# Side-chain substitutions in a minibinder against a DUF2087 protein

The target was a bacterial DUF2087 domain-containing protein.

Target sequence: MSELIDEFDGILRWPKKRSDKEIVVQWLSTKFDFDKKYSESEVNEIINQHHSFADIALLRRELISRKYMLRKDDGSQYWKIDQ

Starting minibinder sequence: GKIITKEILKVETKDKYAELKIIYEDGKLIDADLDIIYDGIVLYMEYSEVTGKYSTYYYIDDEDDENYEYEYKEFNSEEEFLNKAKSLFELIKQ

Modelled complex:
Amino acid sequence: MSELIDEFDGILRWPKKRSDKEIVVQWLSTKFDFDKKYSESEVNEIINQHHSFADIALLRRELISRKYMLRKDDGSQYWKIDQ
Amino acid sequence: GKIITKEILKVETKDKYAELKIIYEDGKLIDADLDIIYDGIVLYMEYSEVTGKYSTYYYIDDEDDENYEYEYKEFNSEEEFLNKAKSLFELIKQ
């Protein structure tokens, strides 16, 4: 866990192993609240606060593709879902 | 008023997923996305007004791939970005 996620810097890198990718994206999902709607800016800000390798768009797309979040077609709203 | 134009194209089969979204407001690009998940390849292209960058990311999603890291590139022009996104979508659609 400490190789992937740091208390202060968040996710330290996009890992190579599939299982580690899932671990970091699942961990990132815990930073979002279920009963909230987010703008893309708000999602980006949360992601920015919880990782240190400056790839906000990658992590945002991973949250969607792994079904932790959904969004409207135009990206105007994001929300967390329970898998 | 404002005129919103959306082009949303999607291919989804058992073995591949591709989605292209291009959104204009009054003729100005405000959002563009390409998602491709096919044959272990995950590829994203993105532009949004929030980031202001024409970006592409890809990696190979393979449990045994010890030697692969994801790759990141930026495009210097909207035209090159959109042409590439459309070209890749058409390639996957076939």

Every structure described here, and every gain, loss or lack of effect, is a computational estimate rather than a measurement.

## The binder's sheet and its margins

The first step changed the binder's tyrosine 59 to valine, and predicted binding was reduced relative to the starting design, which served as the baseline. From strand 5, Tyr59 had rested against the target's Trp14, Lys21 and Glu62 and made a hydrogen bond to Glu62. The valine variant could not be placed on the target with confidence. Valine suits a β-strand, but it is short and has no polar group, so it probably could not replace a ring that delivered a hydroxyl to the target's carboxylate.

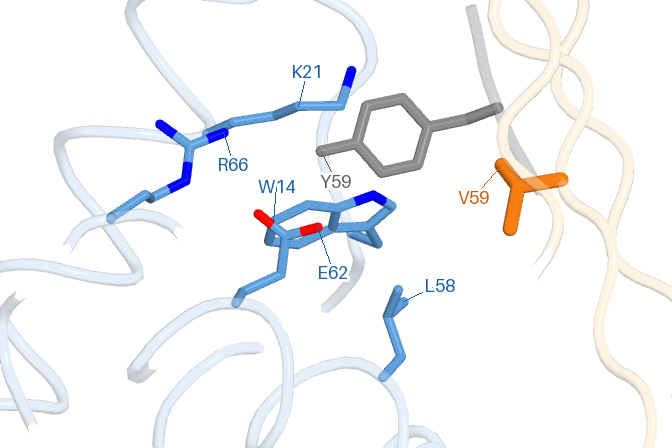
Tyrosine 59 to valine, with the old side chain in gray, the new one in orange and the target's Trp14, Lys21, Leu58, Glu62 and Arg66 in blue. Only one of the repeated predictions is pictured each time, with dashes for its possible hydrogen bonds; the text counts only contacts that most of the models share.

Changing glutamate 69 to tryptophan, on the binder's strand 6, was disfavored by the calculation. Glu69 had only grazed the target's Lys16, yet with tryptophan there the model gave no reliable complex. So faint a contact does not explain the result well. A negative charge near the lysine may have been useful, or the bulky indole may have been hard to accommodate.

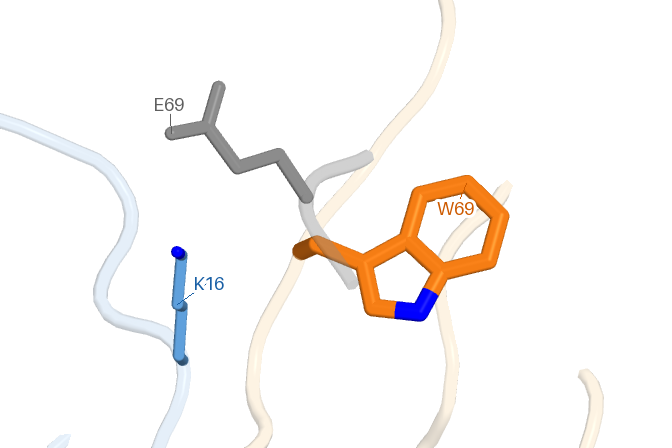
Glutamate 69 to tryptophan beside the target's Lys16, with the variant laid onto the baseline pose.

The substitution of lysine 6 to arginine left predicted binding essentially unchanged, and it was not kept. Lys6, on the binder's strand 1, had brushed the target's Asp74, while Arg6 made no lasting contact. Both side chains are long and positive, so the exchange presumably altered little at this lightly engaged position.

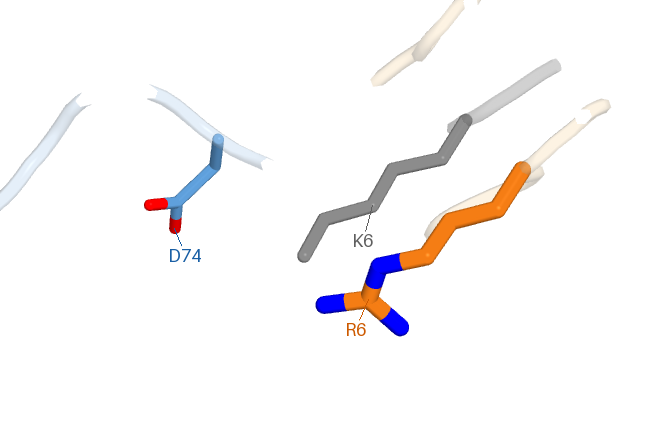
Lysine 6 to arginine near the target's Asp74.

Next came tyrosine 44 to lysine, on strand 4, which ranked lower than the baseline. The binder's Tyr44 had lain against Leu58, Arg61 and Glu62 on a target helix, with hydrogen bonds to Glu62 and Ser65. The lysine variant had no dependable binding arrangement. In principle a lysine could pair with Glu62, but a flexible chain is a poor replacement for a flat ring, and the loss of tyrosine's combined packing and hydrogen bonding was the likely cause.

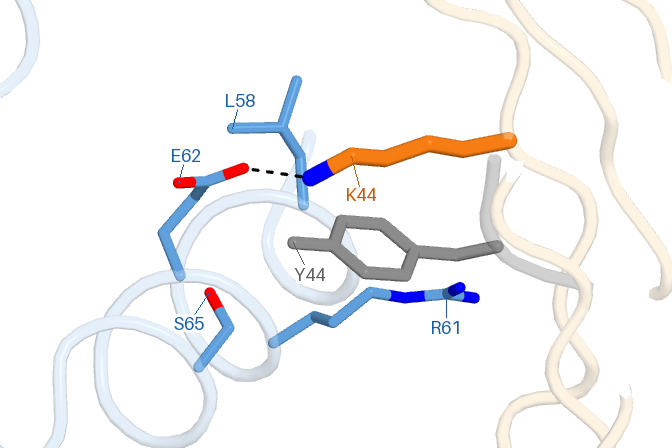
Tyrosine 44 to lysine, with the target's Leu58, Arg61, Glu62 and Ser65.

On the same binder strand, valine 42 to lysine was predicted to be harmful. Val42 had made only glancing contact with the target's Glu62, and with lysine the placement of the binder became uncertain. The old contact offers little explanation. The target's Arg66 was also nearby and might have repelled the lysine, or the strand may have been better served by a β-branched residue. An acidic neighbor alone does not guarantee that a positive charge will help.

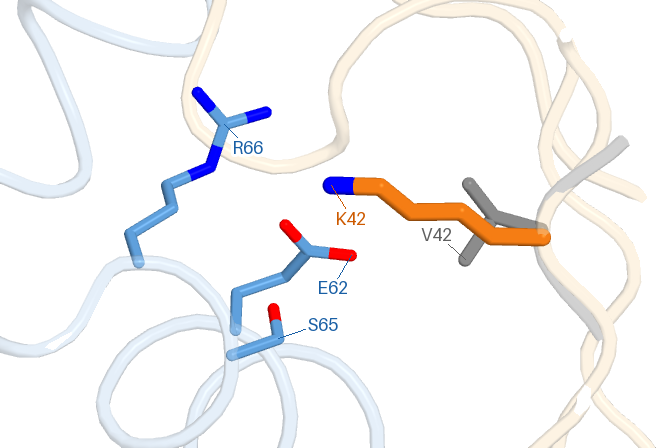
Valine 42 to lysine, laid onto the baseline pose near the target's Glu62, Ser65 and Arg66.

Predicted binding also fell with tyrosine 57 to lysine. This residue on the binder's strand 5 had covered the target's Asp55, Ala57 and Leu58, and no trustworthy complex emerged after the substitution. Alanine and leucine present a nonpolar surface, which probably suited an aromatic ring better than a charged chain, even with an aspartate alongside.

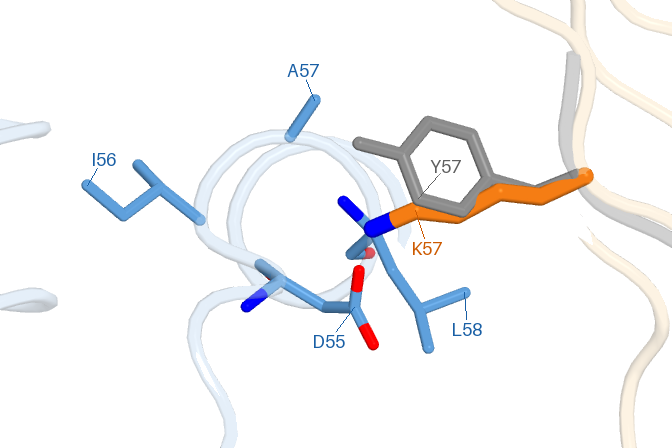
Tyrosine 57 to lysine, laid onto the baseline pose with the target's Asp55, Ile56, Ala57 and Leu58.

## Charged residues facing the target's arginines

The calculation disfavored the substitution of the binder's aspartate 61 to glutamine. Asp61 sat in a loop against the target's Arg18, where it formed a salt bridge and a hydrogen bond involving the backbone. The glutamine variant was not docked convincingly. Glutamine is longer and neutral, so it cannot form a salt bridge, but this result could not show whether charge, length or the shape of the loop was responsible.

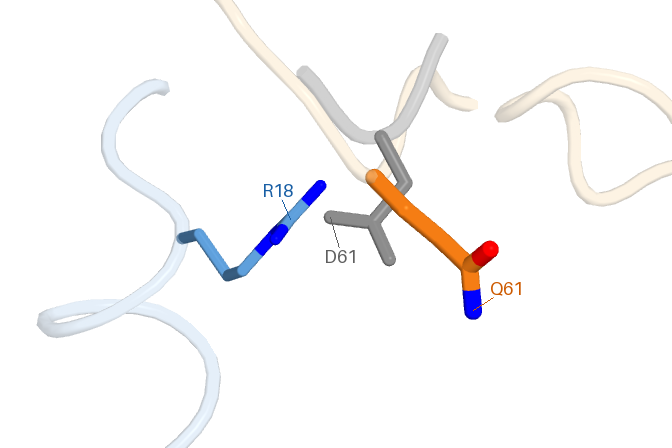
Aspartate 61 to glutamine beside the target's Arg18, with the variant laid onto the baseline pose.

On strand 3, aspartate 33 to glutamate was predicted to be harmless, though no better, and the baseline stayed as it was. Like Asp33, the binder's Glu33 leaned on the target's Arg61 and formed salt bridges with Arg61 and Arg71. Elsewhere, the binder's Ile23 lost contact with the target's Asp74. Arginine side chains are long and mobile, which may be why they could meet a carboxylate held one carbon farther out.

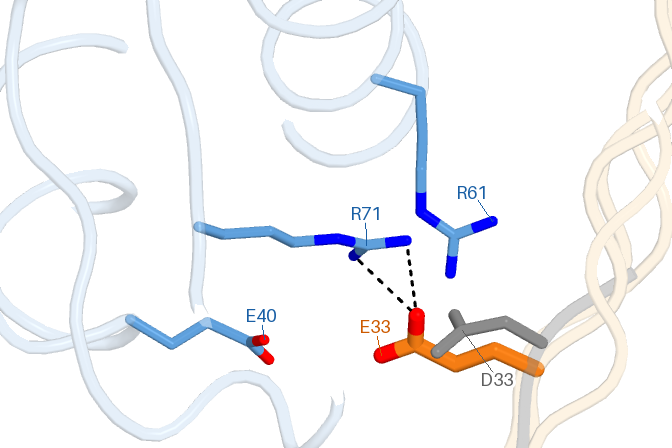
Aspartate 33 to glutamate, with the target's Glu40, Arg61 and Arg71.

Reversing a charge on the binder's strand 2, with lysine 21 to glutamate, reduced predicted binding. Lys21 had been close to the similarly charged Arg71 of the target, but it had also lain against the target's Asp73. The glutamate variant gave no credible complex. Any relief of repulsion from Arg71 was plausibly outweighed by placing an acid beside the loop that carries Asp73 and Asp74. A charge has to be judged against all of its neighbors.

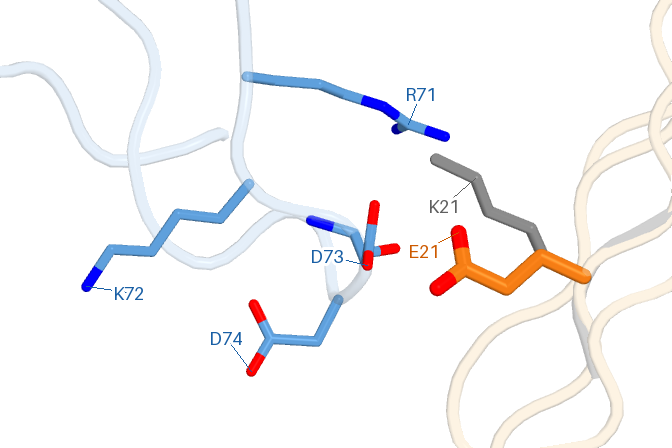
Lysine 21 to glutamate, laid onto the baseline pose near the target's Arg71, Lys72, Asp73 and Asp74.

A return to the binder's loop, with aspartate 61 to leucine, gave a design that ranked about level with the baseline and was not adopted. The interactions that Asp61 had made with the target's Arg18 were gone, Leu61 had no persistent partner, and the binder sat on the target differently. The tie therefore did not show that leucine could do aspartate's job in the original arrangement. It also meant that loss of the charge alone could not account for the glutamine result, since both replacements were neutral.

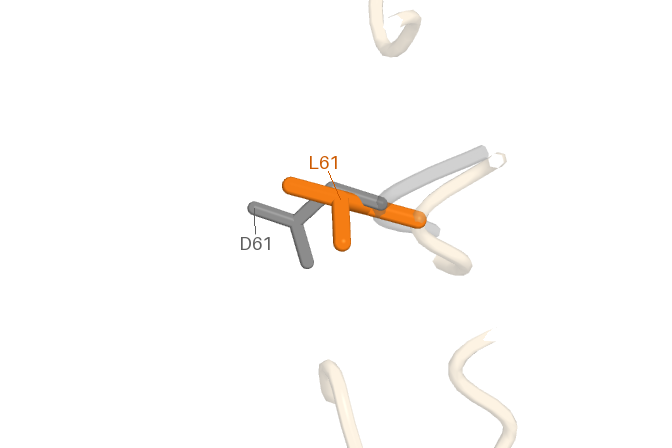
Aspartate 61 to leucine, with the old binder laid onto the new pose and no target residue close enough to be drawn.

## Tyrosines facing Asp55 and Glu62

The step from tyrosine 70 to phenylalanine was disfavored in the calculation. On the binder's strand 6, Tyr70 had nestled against the target's Trp14, Asp55 and Leu58 and made a hydrogen bond to Asp55. With phenylalanine, the model no longer located the binder reliably. This substitution keeps the ring and removes only the hydroxyl, so it pointed to the bond with Asp55 as an important part of the tyrosine's contribution.

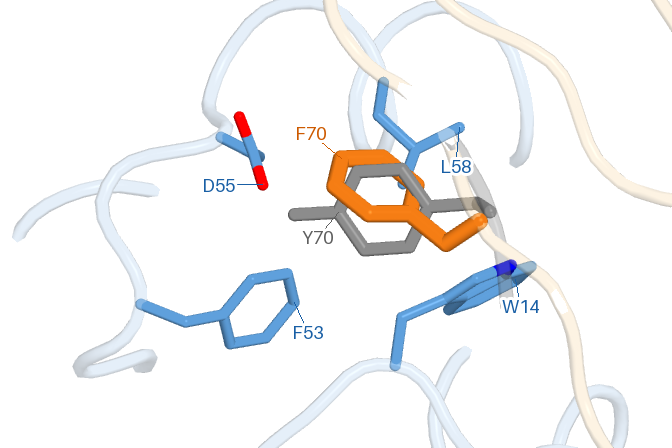
Tyrosine 70 to phenylalanine, laid onto the baseline pose with the target's Trp14, Phe53, Asp55 and Leu58.

The binder ranked lower with tyrosine 59 to phenylalanine as well. A phenyl ring could in principle still have met the target's Trp14 and Lys21, but it could not donate a hydrogen bond to Glu62, and the modelled complex was again uncertain. Valine and phenylalanine differ greatly in size, yet both lack the hydroxyl. Together they suggested that nonpolar contact was not enough at this position.

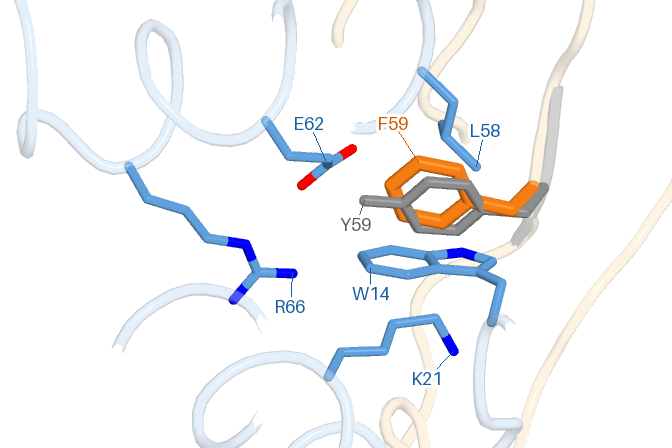
Tyrosine 59 to phenylalanine, laid onto the baseline pose among the target's Trp14, Lys21, Leu58, Glu62 and Arg66.

Tyrosine 44 to serine lowered predicted binding. The binder lost the ring that had covered the target's Leu58, Arg61 and Glu62, and it found no well-defined position on the target. Serine has a hydroxyl, but holds it close to the backbone, probably too far from Glu62 and Ser65. With the lysine result, this suggested that position 44 needed a broad, rigid side chain to present its polar group.

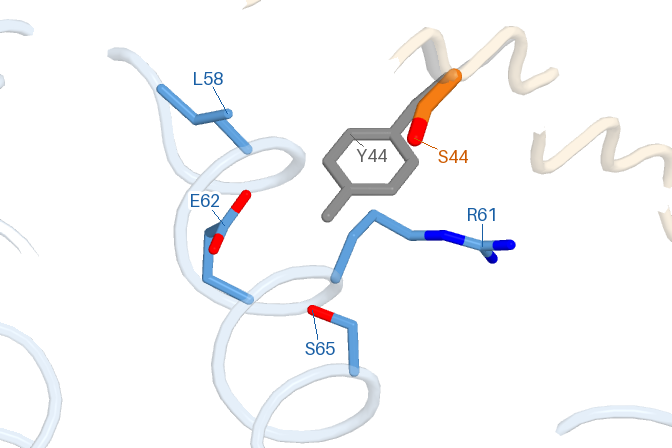
Tyrosine 44 to serine, laid onto the baseline pose with the target's Leu58, Arg61, Glu62 and Ser65.

## Strand 3 and the helix around Arg61

With aspartate 31 to arginine, predicted binding improved greatly, and this variant became the baseline. Asp31, on the binder's strand 3, had sat near the target's Glu40, one negative charge beside another. Arg31 formed a salt bridge with Glu40 and also reached the target's Asp74. Turning a repulsion into an attraction was the likely source of the gain, and it apparently outweighed the new arginine's proximity to the target's Arg60, Arg61 and Arg71.

The effects spread across the interface. The binder's Lys6 gained a salt bridge with the target's Asp73, and its Leu34 and Met45 gained backbone hydrogen bonds with the target's Arg61. Meanwhile the binder's Tyr57 no longer lay against the target's Asp55, nor its Tyr70 against Trp14. The binder seemed to have settled a little differently, so the salt bridge may not have supplied the whole benefit.

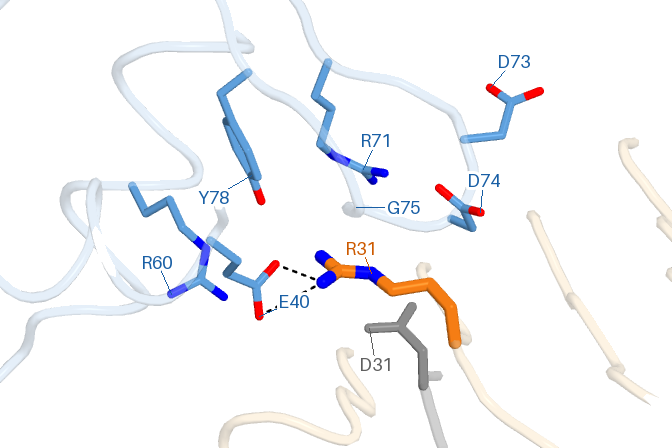
Aspartate 31 to arginine, with the target's Glu40, Arg60, Arg71, Asp73, Asp74, Gly75 and Tyr78.

Added to the Arg31 baseline, tyrosine 57 to phenylalanine was favored by the calculation and was carried forward too. The binder's Tyr57 had been resting on the target's Ala57 and Leu58. Phe57 kept that packing and extended it to the target's Arg61, while the binder's Glu63 came into contact with the target's Arg18. Unlike Tyr59 and Tyr70, this tyrosine had shown no hydrogen bond to the target. A plain ring probably fitted the nonpolar patch better, an inference that also agreed with the earlier lysine result.

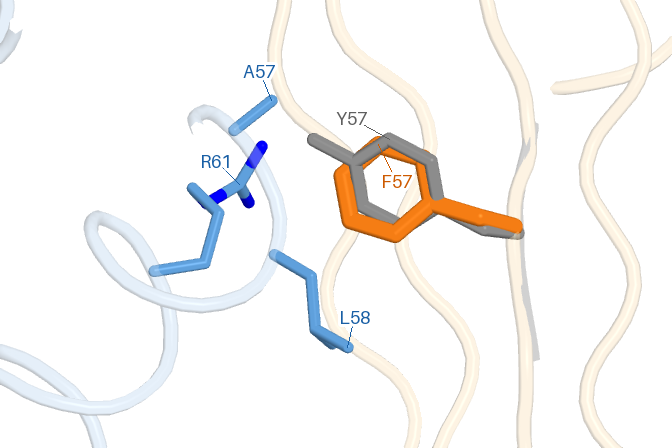
Tyrosine 57 to phenylalanine against the target's Ala57, Leu58 and Arg61.

Isoleucine 37 to glutamate made no appreciable difference to predicted binding, so the baseline with Arg31 and Phe57 remained. Ile37, on the binder's strand 3, had had no regular contact with the target, and Glu37 only skimmed the target's Ser65. Elsewhere, the binder's Glu63 gained a salt bridge with the target's Arg18, while its Glu66 lost a backbone hydrogen bond with the target's Lys16. These shifts may have offset each other.

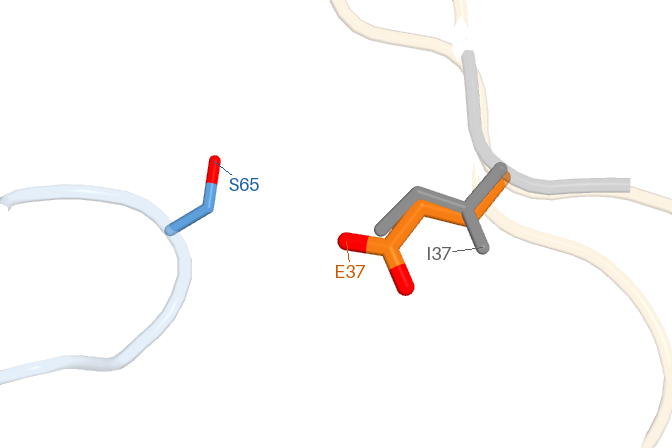
Isoleucine 37 to glutamate near the target's Ser65.

The substitution of aspartate 39 to asparagine, in a binder loop, ranked about the same as the baseline and was set aside. Neither side chain engaged the target consistently, which probably explained why removing the charge mattered so little. The backbone hydrogen bond between the binder's Glu66 and the target's Lys16 disappeared here too, without an evident penalty.

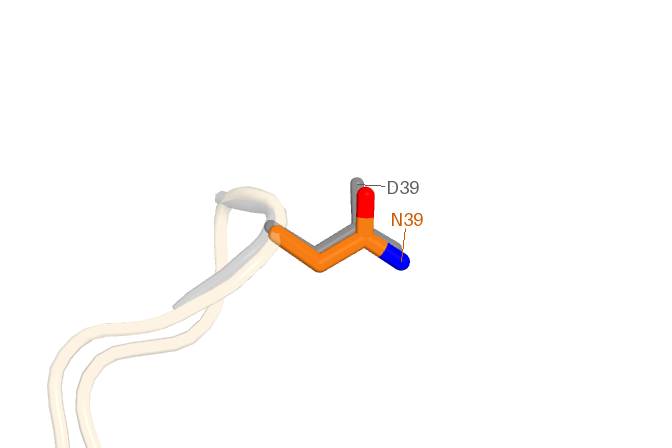
Aspartate 39 to asparagine, with no target residue close enough to be drawn.

## What the target wanted from a binder

The best design carried aspartate 31 to arginine and tyrosine 57 to phenylalanine. It ranked far higher than the starting design, and its interface was predicted with confidence.

Final minibinder sequence: GKIITKEILKVETKDKYAELKIIYEDGKLIRADLDIIYDGIVLYMEYSEVTGKYSTFYYIDDEDDENYEYEYKEFNSEEEFLNKAKSLFELIKQ

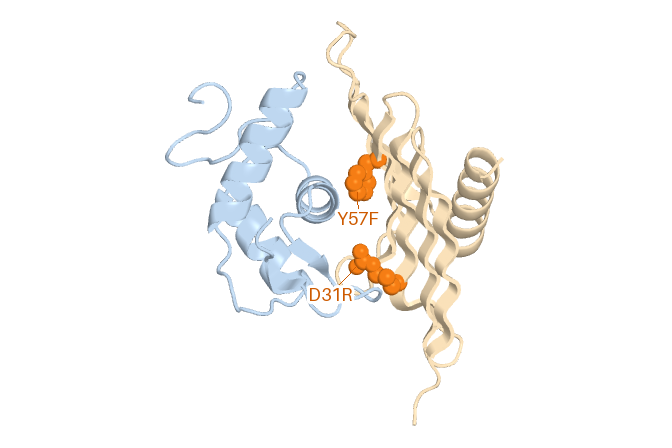
The final complex, with the target in pale blue, the binder in pale orange and the side chains that differ from the start as orange spheres.

The predictions favored aromatic side chains on the binder's sheet around the target's Leu58. Tyrosine was preferred where the target offered hydrogen-bond partners: binder position 44 facing Glu62 and Ser65, position 59 facing Glu62, and position 70 facing Asp55. At position 57, over the target's Ala57, Leu58 and Arg61, phenylalanine was preferred.

Beside these rings, the calculation favored locally matched charges. Arginine at binder position 31 paired with the target's Glu40, and lysines at 6 and 21 paired with its Asp73. Either acid served at binder position 33 against the target's Arg61 and Arg71. The binder's Asp35 and Glu46, which were never varied, also met the target's arginines, and its Asp61 held Arg18 in the retained pose.

The predictions argued against acids at binder positions 21 and 31, lysine at 42, 44 or 57, glutamine at 61 and tryptophan at 69. They also disfavored shrinking Tyr44 or Tyr59, or removing the hydroxyl from Tyr59 or Tyr70. The substitutions tried at positions 6, 37 and 39 were predicted to be harmless but brought no gain.